# Editing a minibinder against an arylamine N-acetyltransferase

The target is an arylamine N-acetyltransferase from the OSLEUM clade, possibly a single domain of it.

Target sequence: MSAKSARPTYDADQISKYLKHISLPEDSKDLFHAPGKLHHCNNALKFLTQLQRHQIATVPFENLSLHYSRDHTISLDPGYLFNKVVDRGHGGYCMENNCFFGTVLRSLGFNVFSAGARVNTGANGTGEDRWEGWSHMVNIVTLSSGQKYMLDVGFGGNGPIQPLLLNPSAAPTQHIAPAEARLVHENIPHNTDPNQKLWQYQHRIDPQSEWQTMYCFTELEFLPKDYEVMNFWTSQSRKSWFTYSVVAVKMILEGEDVVGTLVLSGGDVKRRVQGKTEHLRTCKTEEERVQALRDVFGLRLTDEERRGIGGMVTELKE

Starting minibinder: SLAEFLKSRGFSPEAVKLIQDAYKRYGYHGDITPEIREDYKRRYKKMSKKEKDYFDRLFYILL

Co-folded model of the target and the binder:
């Protein structure tokens, strides 16, 4: 196997199982199977949009392995991720979901590479951006027209809900109404070289609100070893927020539109639809939280996993 | 500024203060101890439904 073709792929049976798992519409599957149809920009973008939306509505953003597994670790191995996402119906955090999705995109024949991203942890609107190390990733697809799109299925609730064109003149796109999203291509103030523009994913919760920069990313391809290093810190450092909170986020899809989110944070479960929040449950015990993970998110833990949270700082004790 | 925007939308001073405090700690949850999280939950409970909905959209995994 040559080095250029060494990147892992899923076979046709695996892709078929995945597309069924995310409930991709049959007419979208017809676009995948029709001769030459995926090479048309309109058809390719339509397919990618539906693929992304069905992915984020089916595959939760979640960090359960850090709290419930025996060894509290996260693997980025593509075979492991396929079993986790498709066979078990789980999800993962940013690098799990985007590595998995990148493998799907490559398996479907798209011209794709993944690139590193820095999360902005700053307090937008009160002063200062605070940029993380390389702590996130995106996939960049180049269509037959030559146009490039950023796809990100791993950021969670305010993350993109469709492919975003890498064009600094592109108009904002609708997010979950009334929110909006856009890309800008500007230097970040923390870089000392003013000539190094980065793509910045920005989100605002309505048109009257200020834009918030969620992360920046590059067009430099990162290699599997880069993600191994990034995954180690993000999943294992005691300074990483993933080690102090149990979270699960899943988009709500109505027809082909993303209209809201389901969120579990610690013990609280909330449903947000178009800016309106409904509180669904407050879990006081692990049994209640495990039940909510199953009922609301389809996340089924084994008995061993249920015991794995014992003694963790995130364990609900009542 | 965010504070001026929120005040123009009728947010109470207490809600504005909580949003500002949450921004200081949001992107890196490791800065939020159990004691701080409980303080934020108490203050959040006192907010109006409109204020809670806005907070939850900004900080959807914080509380």
């Amino acid at each position: 196997m040559s080095a250029k073709s060494a990147r892992p792929t899923y076979d046709a049976d695996q892709i078929s199982k995945y597309l069924k798992h995310i409930s991709l519409p049959e007419d979208s599957k017809d676009l995948f199977h029709a001769p030459g149809k995926l090479h048309h920009c309109n058809n390719a973008l339509k397919f990618l949009t539906q693929l992304q939306r069905h992915q984020i509505a089916t595959v939760p953003f979640e960090n359960l392995s850090l709290h419930y597994s025996r060894d509290h670790t996260i693997s980025l191995d593509p075979g492991y991720l396929f079993n986790k996402v498709v066979d078990r119906g789980h999800g993962g955090y940013c690098m799990e979901n985007n590595c998995f999705f990148g493998t799907v995109l490559r398996s479907l024949g798209f011209n794709v590479f993944s690139a590193g991203a820095r999360v902005n942890t700053g307090a937008n609107g009160t002063g200062e951006d605070r940029w993380e190390g390389w702590s996130h990733m995106v996939n960049i697809v180049t269509l037959s027209s030559g146009q490039k799109y950023m796809l990100d299925v791993g950021f969670g609730g305010n993350g993109p809900i469709q492919p975003l064109l890498l064009n600094p003149s592109a108009a904002p796109t609708q997010h979950i109404a009334p929110a909006e999203a856009r890309l800008v291509h500007e230097n970040i103030p923390h870089n000392t070289d003013p000539n190094q523009k980065l793509w910045q994913y920005q989100h605002r919760i309505d048109p009257q609100s200020e834009w918030q920069t969620m992360y920046c990313f590059t067009e430099l391809e990162f290699l599997p070893k880069d993600y191994e290093v990034m995954n180690f810190w993000t999943s294992q450092s005691r300074k990483s927020w993933f080690t102090y909170s149990v979270v699960a986020v899943k988009m709500i899809l109505e027809g082909e539109d993303v209209v809201g989110t389901l969120v579990l944070s610690g013990g609280d479960v909330k449903r947000r639809v178009q800016g309106k929040t409904e509180h669904l449950r407050t879990c006081k015990t692990e049994e209640e939280r495990v039940q909510a993970l199953r009922d609301v998110f389809g996340l089924r833990l084994t008995d061993e996993e249920r015991r794995g949270i014992g003694g963790m700082v995130t364990e609900l004790k009542e | 500024s965010l504070a001026e925007f929120l005040k123009s939308r009728g947010f109470s001073p207490e809600a504005v203060k909580l949003i500002q405090d949450a921004y200081k700690r949001y992107g890196y949850h490791g800065d939020i101890t159990p004691e701080i999280r409980e303080d934020y939950k108490r203050r959040y409970k006192k907010m109006s439904k409109k204020e809670k909905d806005y907070f939850d959209r900004l900080f959807y995994i914080l509380l």

All structures and outcomes here were predicted by computer, and none was measured experimentally.

## Design 1: Leu63Gln

The binder's last residue, Leu63, lay in a loop and only grazed the target's Ser265, Asp268 and Lys270. With Leu63Gln, the modelled interface deteriorated. The variant could not be placed reliably on the target, and the leucine's faint contacts do not explain why. The starting design remained the template.

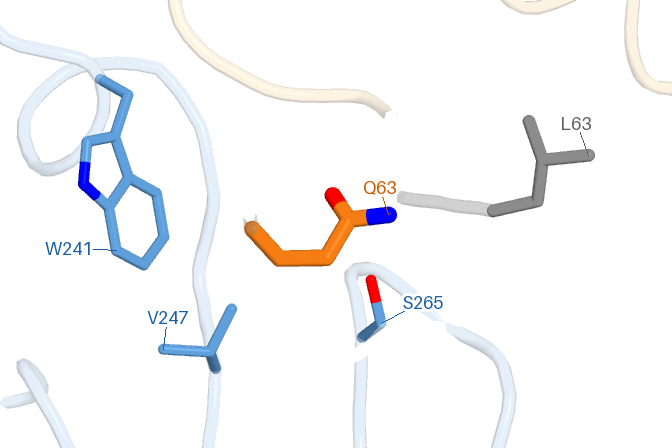
Leu63Gln overlaid on the earlier pose near target Trp241, Val247 and Ser265, with the old side chain gray, the new one orange and target residues blue. Only one of the repeated predictions is pictured each time, with dashes for its possible hydrogen bonds; only those that persist from model to model count as bonds in the text.

## Design 2: Tyr60Pro

Tyr60, in the binder's terminal loop, hydrogen-bonded to the backbone of target Phe155 and Gly157 and rested against Gly156, Gly157, Asn158 and Val249. Tyr60Pro improved the modelled interface greatly, and this design became the template.

Pro60 touched only Gly157 and Asn158. Binder Pro34 met target Tyr244, while binder Asp56 lost a salt bridge to target Arg272 and gained a hydrogen bond to Thr277. Proline restricts the backbone and may have steadied the loop. Removing the bulky ring may also have made room for binder Tyr28, which now reached target Phe155.

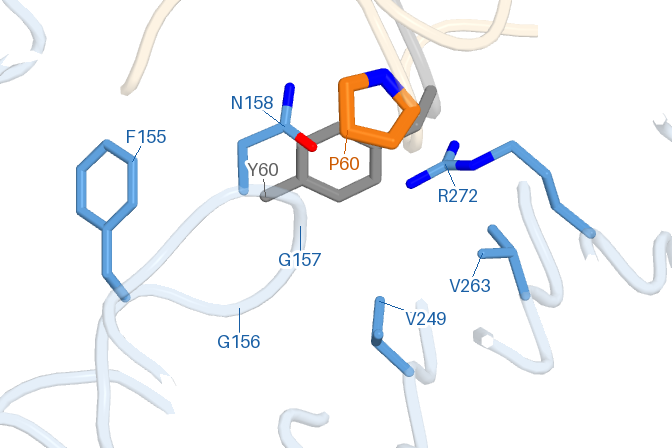
Tyr60Pro beside target Phe155, Gly156, Gly157, Asn158 and Val249.

## Design 3: Gly27Ser/Asp53Glu/Pro60Ser

Binder Gly27, in the loop after helix 2, brushed target Thr121 and Trp241. Asp53, in helix 4, hydrogen-bonded to the target's Thr277 backbone, and Pro60 lay against Gly157 and Asn158. Under Gly27Ser/Asp53Glu/Pro60Ser, the modelled interface deteriorated sharply, so the template stood.

Ser27 gained contact with Thr121 and a backbone hydrogen bond to Trp241, but Ser60 kept only Gly157. The longer Glu53 lost the bond to Thr277, as did binder Lys49 and Asp56. A loosened helix 4 or a more flexible terminal loop could be responsible, though no single edit can be blamed.

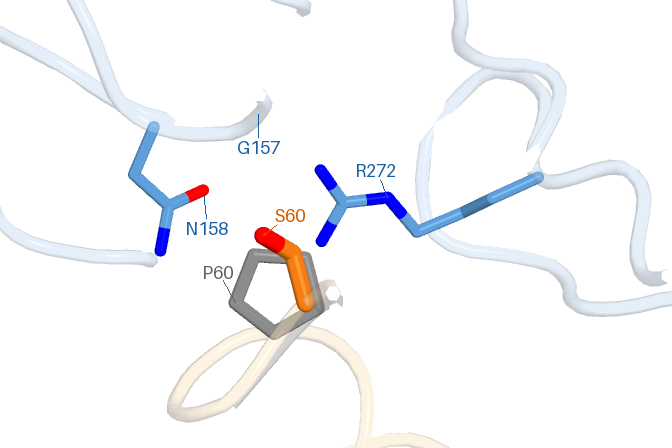
Pro60Ser with target Gly157, Asn158 and Arg272.

## Design 4: Tyr28Phe

The binder's loop residue Tyr28 sat among target Cys94, Val119, His136, Phe155 and Phe242, and its backbone hydrogen-bonded to that of Trp241. Tyr28Phe left the modelled interface essentially unchanged and was not kept.

Phe28 lay against target Arg130 instead, and binder Pro34 lost target Tyr244. The contacts do not explain why so large a rearrangement cost nothing, although an aromatic ring may be able to find more than one resting place here.

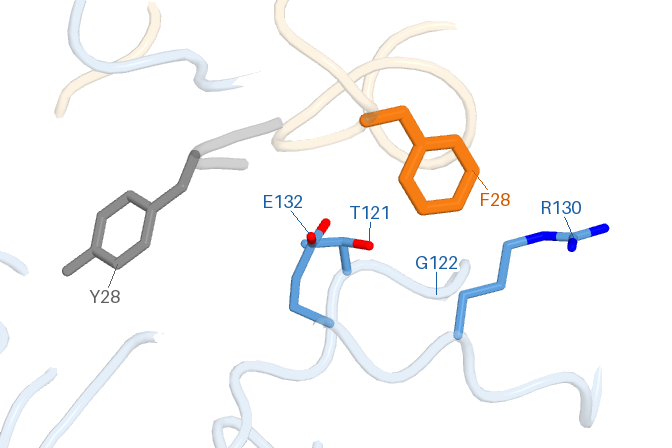
Tyr28Phe, with the old binder overlaid on the new pose, near target Thr121, Gly122, Arg130 and Glu132.

## Design 5: Arg57Asn

In binder helix 4, Arg57 formed a salt bridge with target Asp206, leaned on Ile205 and Gly275, and hydrogen-bonded through its backbone to Asn158. The modelled interface improved with Arg57Asn, which was carried forward.

Asn57 gave up the salt bridge, kept the other contacts and added hydrogen bonds to target Arg272 and the Gly275 backbone. Binder Asp53 also settled against target Lys276. A short, neutral amide can both donate and accept hydrogen bonds, and probably suits the neighbourhood of Arg272 better than a second positive charge.

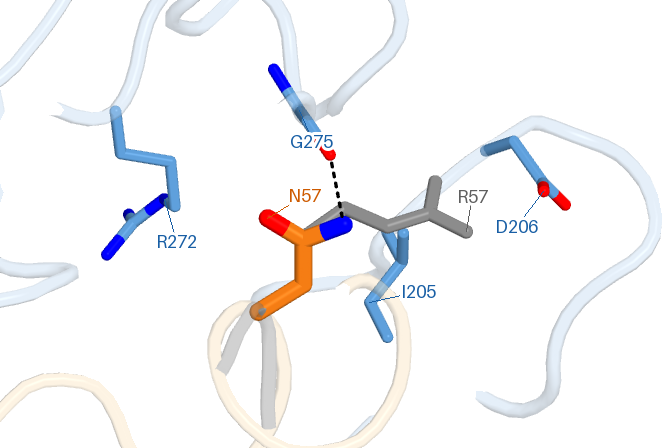
Arg57Asn among target Ile205, Asp206, Arg272 and Gly275.

## Design 6: Asp31Val

Asp31, in the binder loop before helix 3, had no lasting contact with the target. Asp31Val made no appreciable difference to the modelled interface, and design 5 remained the template.

Val31 reached target Tyr244, and binder Arg37 exchanged a hydrogen bond to the target's Ser265 backbone for one to Ser245. The added nonpolar contact was apparently too modest to matter alone.

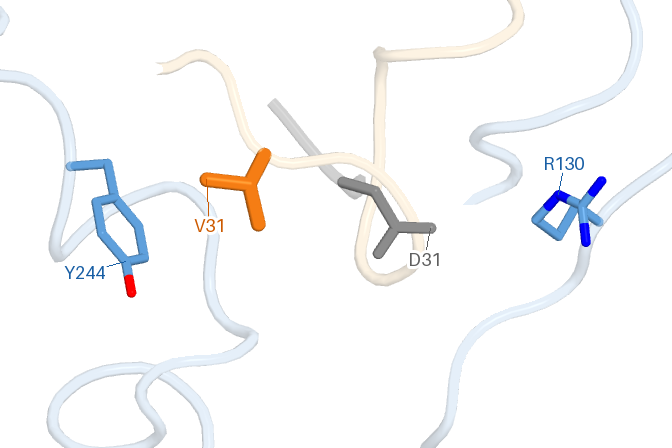
Asp31Val near target Arg130 and Tyr244.

## Design 7: Tyr23Gln/Asn57Asp/Leu58Tyr

Tyr23, in binder helix 2, lay against target Ala123 and Gln212 and hydrogen-bonded to the latter. In helix 4, Asn57 bonded to target Asn158, Arg272 and Gly275, and both it and Leu58 touched Ile205. Tyr23Gln/Asn57Asp/Leu58Tyr brought a severe deterioration of the modelled interface and was discarded.

No dependable pose emerged, so any explanation is tentative. Gln23 lacks the ring, Asp57 cannot donate a side-chain hydrogen bond, and Tyr58 might crowd Ile205. Their effects cannot be separated.

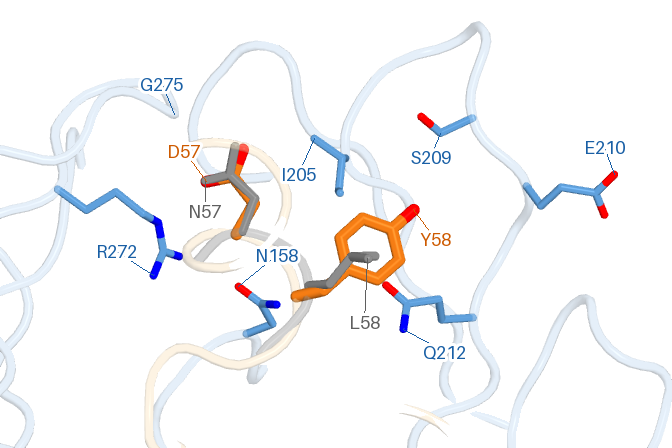
Asn57Asp and Leu58Tyr overlaid on the earlier pose, with target Asn158, Ile205, Gln212, Arg272 and Gly275.

## Design 8: Leu58Met

Leu58, in binder helix 4, rested on target Ile205. After Leu58Met, the modelled interface was much as before, and the template did not change.

Met58 retained Ile205 and extended to target Gln212. Both side chains are nonpolar and similar in volume, so either seems able to cover the isoleucine.

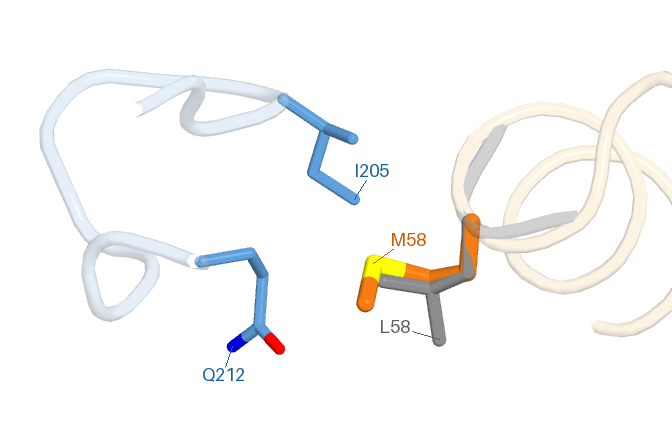
Leu58Met beside target Ile205 and Gln212.

## Design 9: Tyr23Leu

Tyr23, in binder helix 2, touched target Ala123 and Gln212, with a hydrogen bond to the glutamine. The modelled interface deteriorated with Tyr23Leu, which was dropped.

Leu23 kept Ala123 but lost Gln212, and binder Tyr28 slipped away from target Val119 and Phe242. Tyrosine's reach and polar tip probably help to span this site and position the following loop. That would also fit design 7, which removed the same tyrosine.

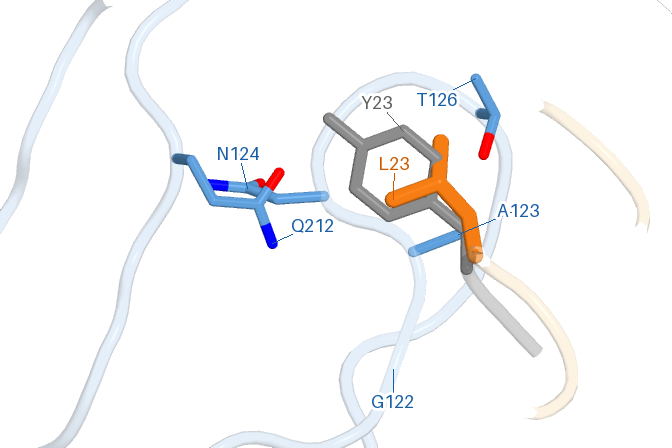
Tyr23Leu with target Gly122, Ala123, Asn124, Thr126 and Gln212.

## Design 10: Leu2Gln

Leu2, at the start of binder helix 1, lay against the target's loop residues Gly125 and Thr126. The modelled interface held level with Leu2Gln, and the edit was not retained.

Gln2 made no persistent contact, which suggests that the leucine's peripheral packing contributed little.

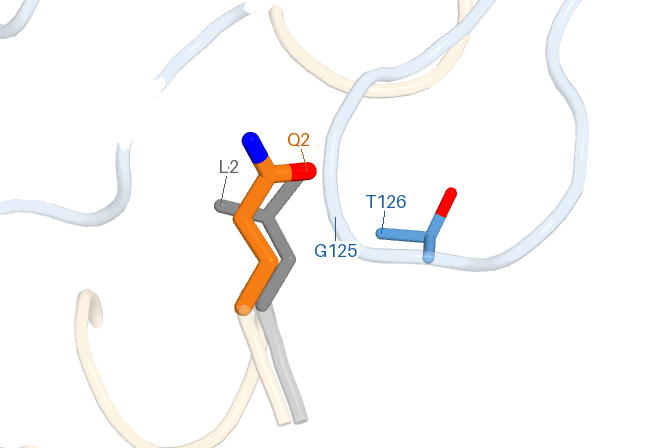
Leu2Gln near target Gly125 and Thr126.

## Design 11: Arg25Phe/Asp31Val/Leu58Met

Neither Arg25, in binder helix 2, nor the loop residue Asp31 engaged the target consistently, while Leu58 touched target Ile205. Together, Arg25Phe/Asp31Val/Leu58Met improved the modelled interface and supplied the next template.

Phe25 also stayed clear of the target. Val31 met target Lys239 and Tyr244, and Met58 covered Ile205 and Gln212. The binder loop shifted as well: Tyr26 and His29 gained target Thr121, His29 lost packing with Glu132, and Tyr28 traded Val119 for Trp241. Binder Asp56 lost a backbone hydrogen bond to target Arg272.

Val31 and Met58 had each been neutral alone. Phe25 may have reshaped the loop indirectly, or small gains may have added up, but Arg25Phe was never tried by itself.

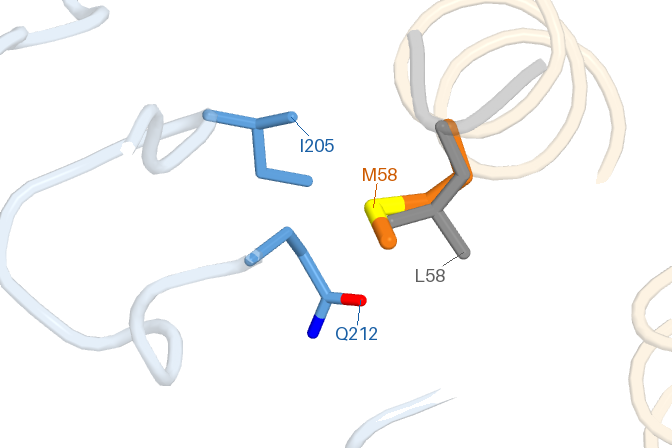
Leu58Met with target Ile205 and Gln212.

## Design 12: Leu2Glu/Gln20Glu/Asp56Asn

Binder Leu2 touched target Gly125, and Gln20, in helix 2, skimmed Thr126. Asp56, in helix 4, formed a salt bridge with target Lys270 and both touched and hydrogen-bonded to Thr277. With Leu2Glu/Gln20Glu/Asp56Asn, the modelled interface deteriorated substantially, leaving design 11 as the template.

Glu2 made only faint contact, and Glu20 none that lasted. Asn56 kept Thr277 and gained a backbone bond to target Arg272, but held Lys270 by a hydrogen bond alone. Binder Tyr23 and Tyr44 lost their hydrogen bonds to target Gln212 and Lys270, respectively. Losing the charge pair is a plausible cause, although the new glutamates may share responsibility.

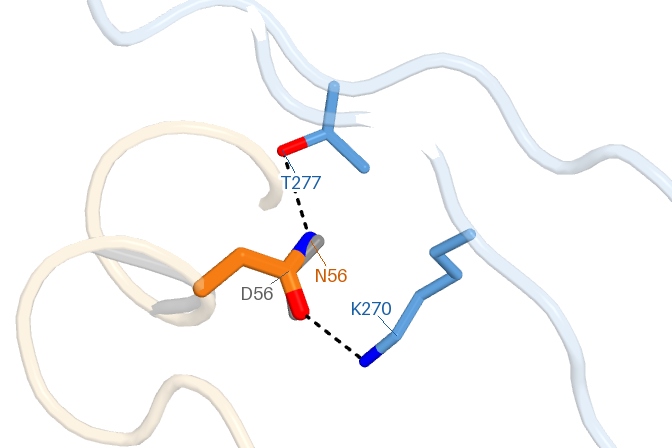
Asp56Asn beside target Lys270 and Thr277.

## Design 13: Phe5His

Phe5, in binder helix 1, had only glancing contact with target Gln208 and Ser209. Phe5His neither improved nor harmed the modelled interface noticeably, and was set aside.

His5 was similarly detached, so the type of ring probably matters little. Binder Tyr23 lost its hydrogen bond to target Gln212 without evident cost, suggesting that the tyrosine offers more than this bond.

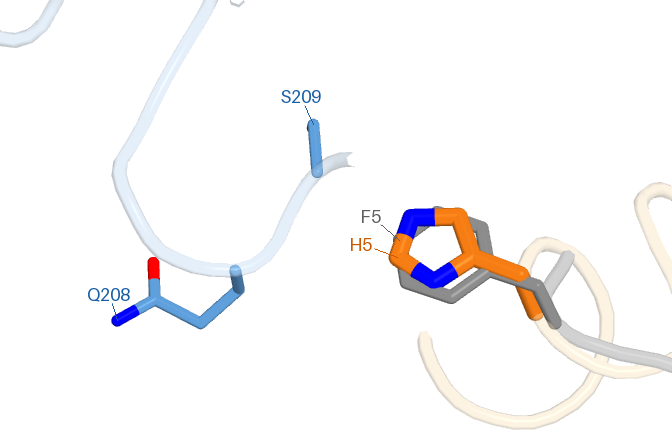
Phe5His near target Gln208 and Ser209.

## Design 14: Arg9Ala

Arg9, also in binder helix 1, lightly brushed target Asp206 and Ser209. Arg9Ala left the modelled interface about the same, and the template stayed.

Ala9 had no regular target partner. The arginine's salt bridge to Asp206 in the starting design had already faded, so there was presumably little to lose.

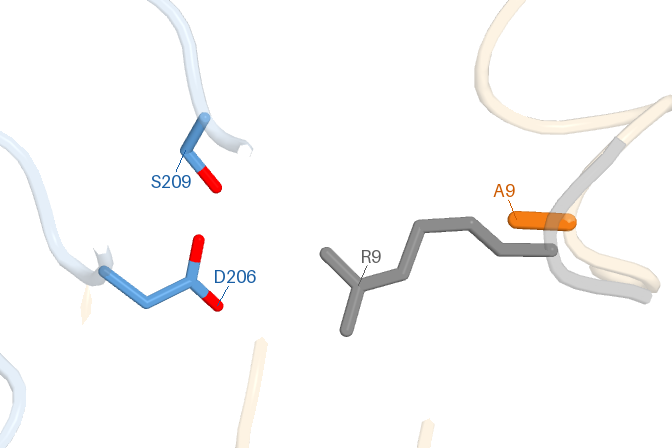
Arg9Ala near target Asp206 and Ser209.

## Design 15: Tyr28Glu

In this template, the binder's loop residue Tyr28 nestled among target Phe61, Phe155, Trp241 and Phe242 and hydrogen-bonded to the Phe155 backbone. Tyr28Glu caused the modelled interface to deteriorate and was rejected.

Glu28 left the pocket and only skirted target Arg130. Binder Tyr26 and His29 lost target Thr121, and Ile61 lost Val247. New contacts from binder Phe5 to target Gln208 and from Gly27 to Arg130 did not compensate. Burying a carboxylate among aromatic rings is probably costly. Phe28 had also moved out without penalty, however, so an uncharged ring may matter more than one exact placement.

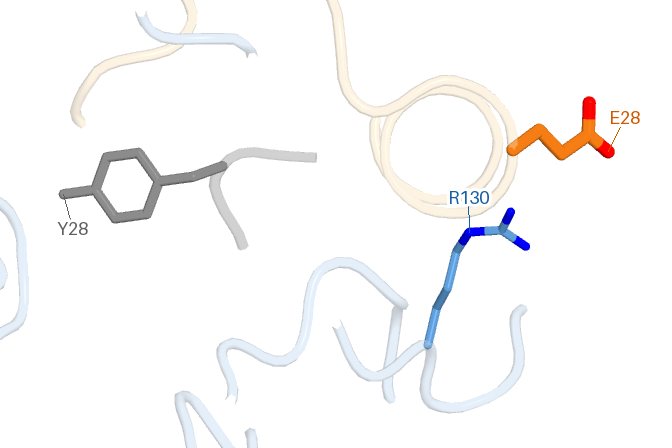
Tyr28Glu, with the old binder overlaid on the new pose, beside target Arg130.

## The final design

Design 11 was the best overall, carrying Arg25Phe/Asp31Val/Arg57Asn/Leu58Met/Tyr60Pro. Its interface was confidently predicted and greatly improved over the start.

Final sequence: SLAEFLKSRGFSPEAVKLIQDAYKFYGYHGVITPEIREDYKRRYKKMSKKEKDYFDNMFPILL

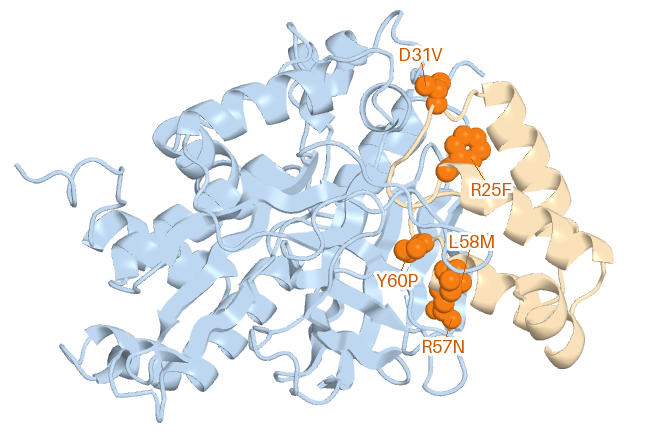
The final complex, with the target pale blue, the binder pale orange and side chains that differ from the start as orange spheres.

## What this target wants from a binder

The predictions favor proline at binder position 60, against target Gly157, and asparagine at 57, bonding to target Arg272 and Gly275. They also favor tyrosine at 23, spanning target Ala123 and Gln212, and an aromatic residue at 28, where tyrosine reached the pocket around target Phe155 and Phe242.

Leucine or methionine at 58 suited target Ile205. Phe25 and Val31 helped as a group with Met58. In the final model, binder Lys41 paired with target Asp268, Asp56 paired with Lys270, and Lys49, Asp53 and Asp56 bonded to Thr277. Keeping this polar network looks prudent, though none of these binder positions was edited alone.

Positions 2, 5 and 9 each tolerated a single edit without gain. The predictions argue against glutamate at 28, leucine at 23 and glutamine at 63 and, less certainly, against combined edits that disturb Asp53, Asp56, Asn57 or Pro60.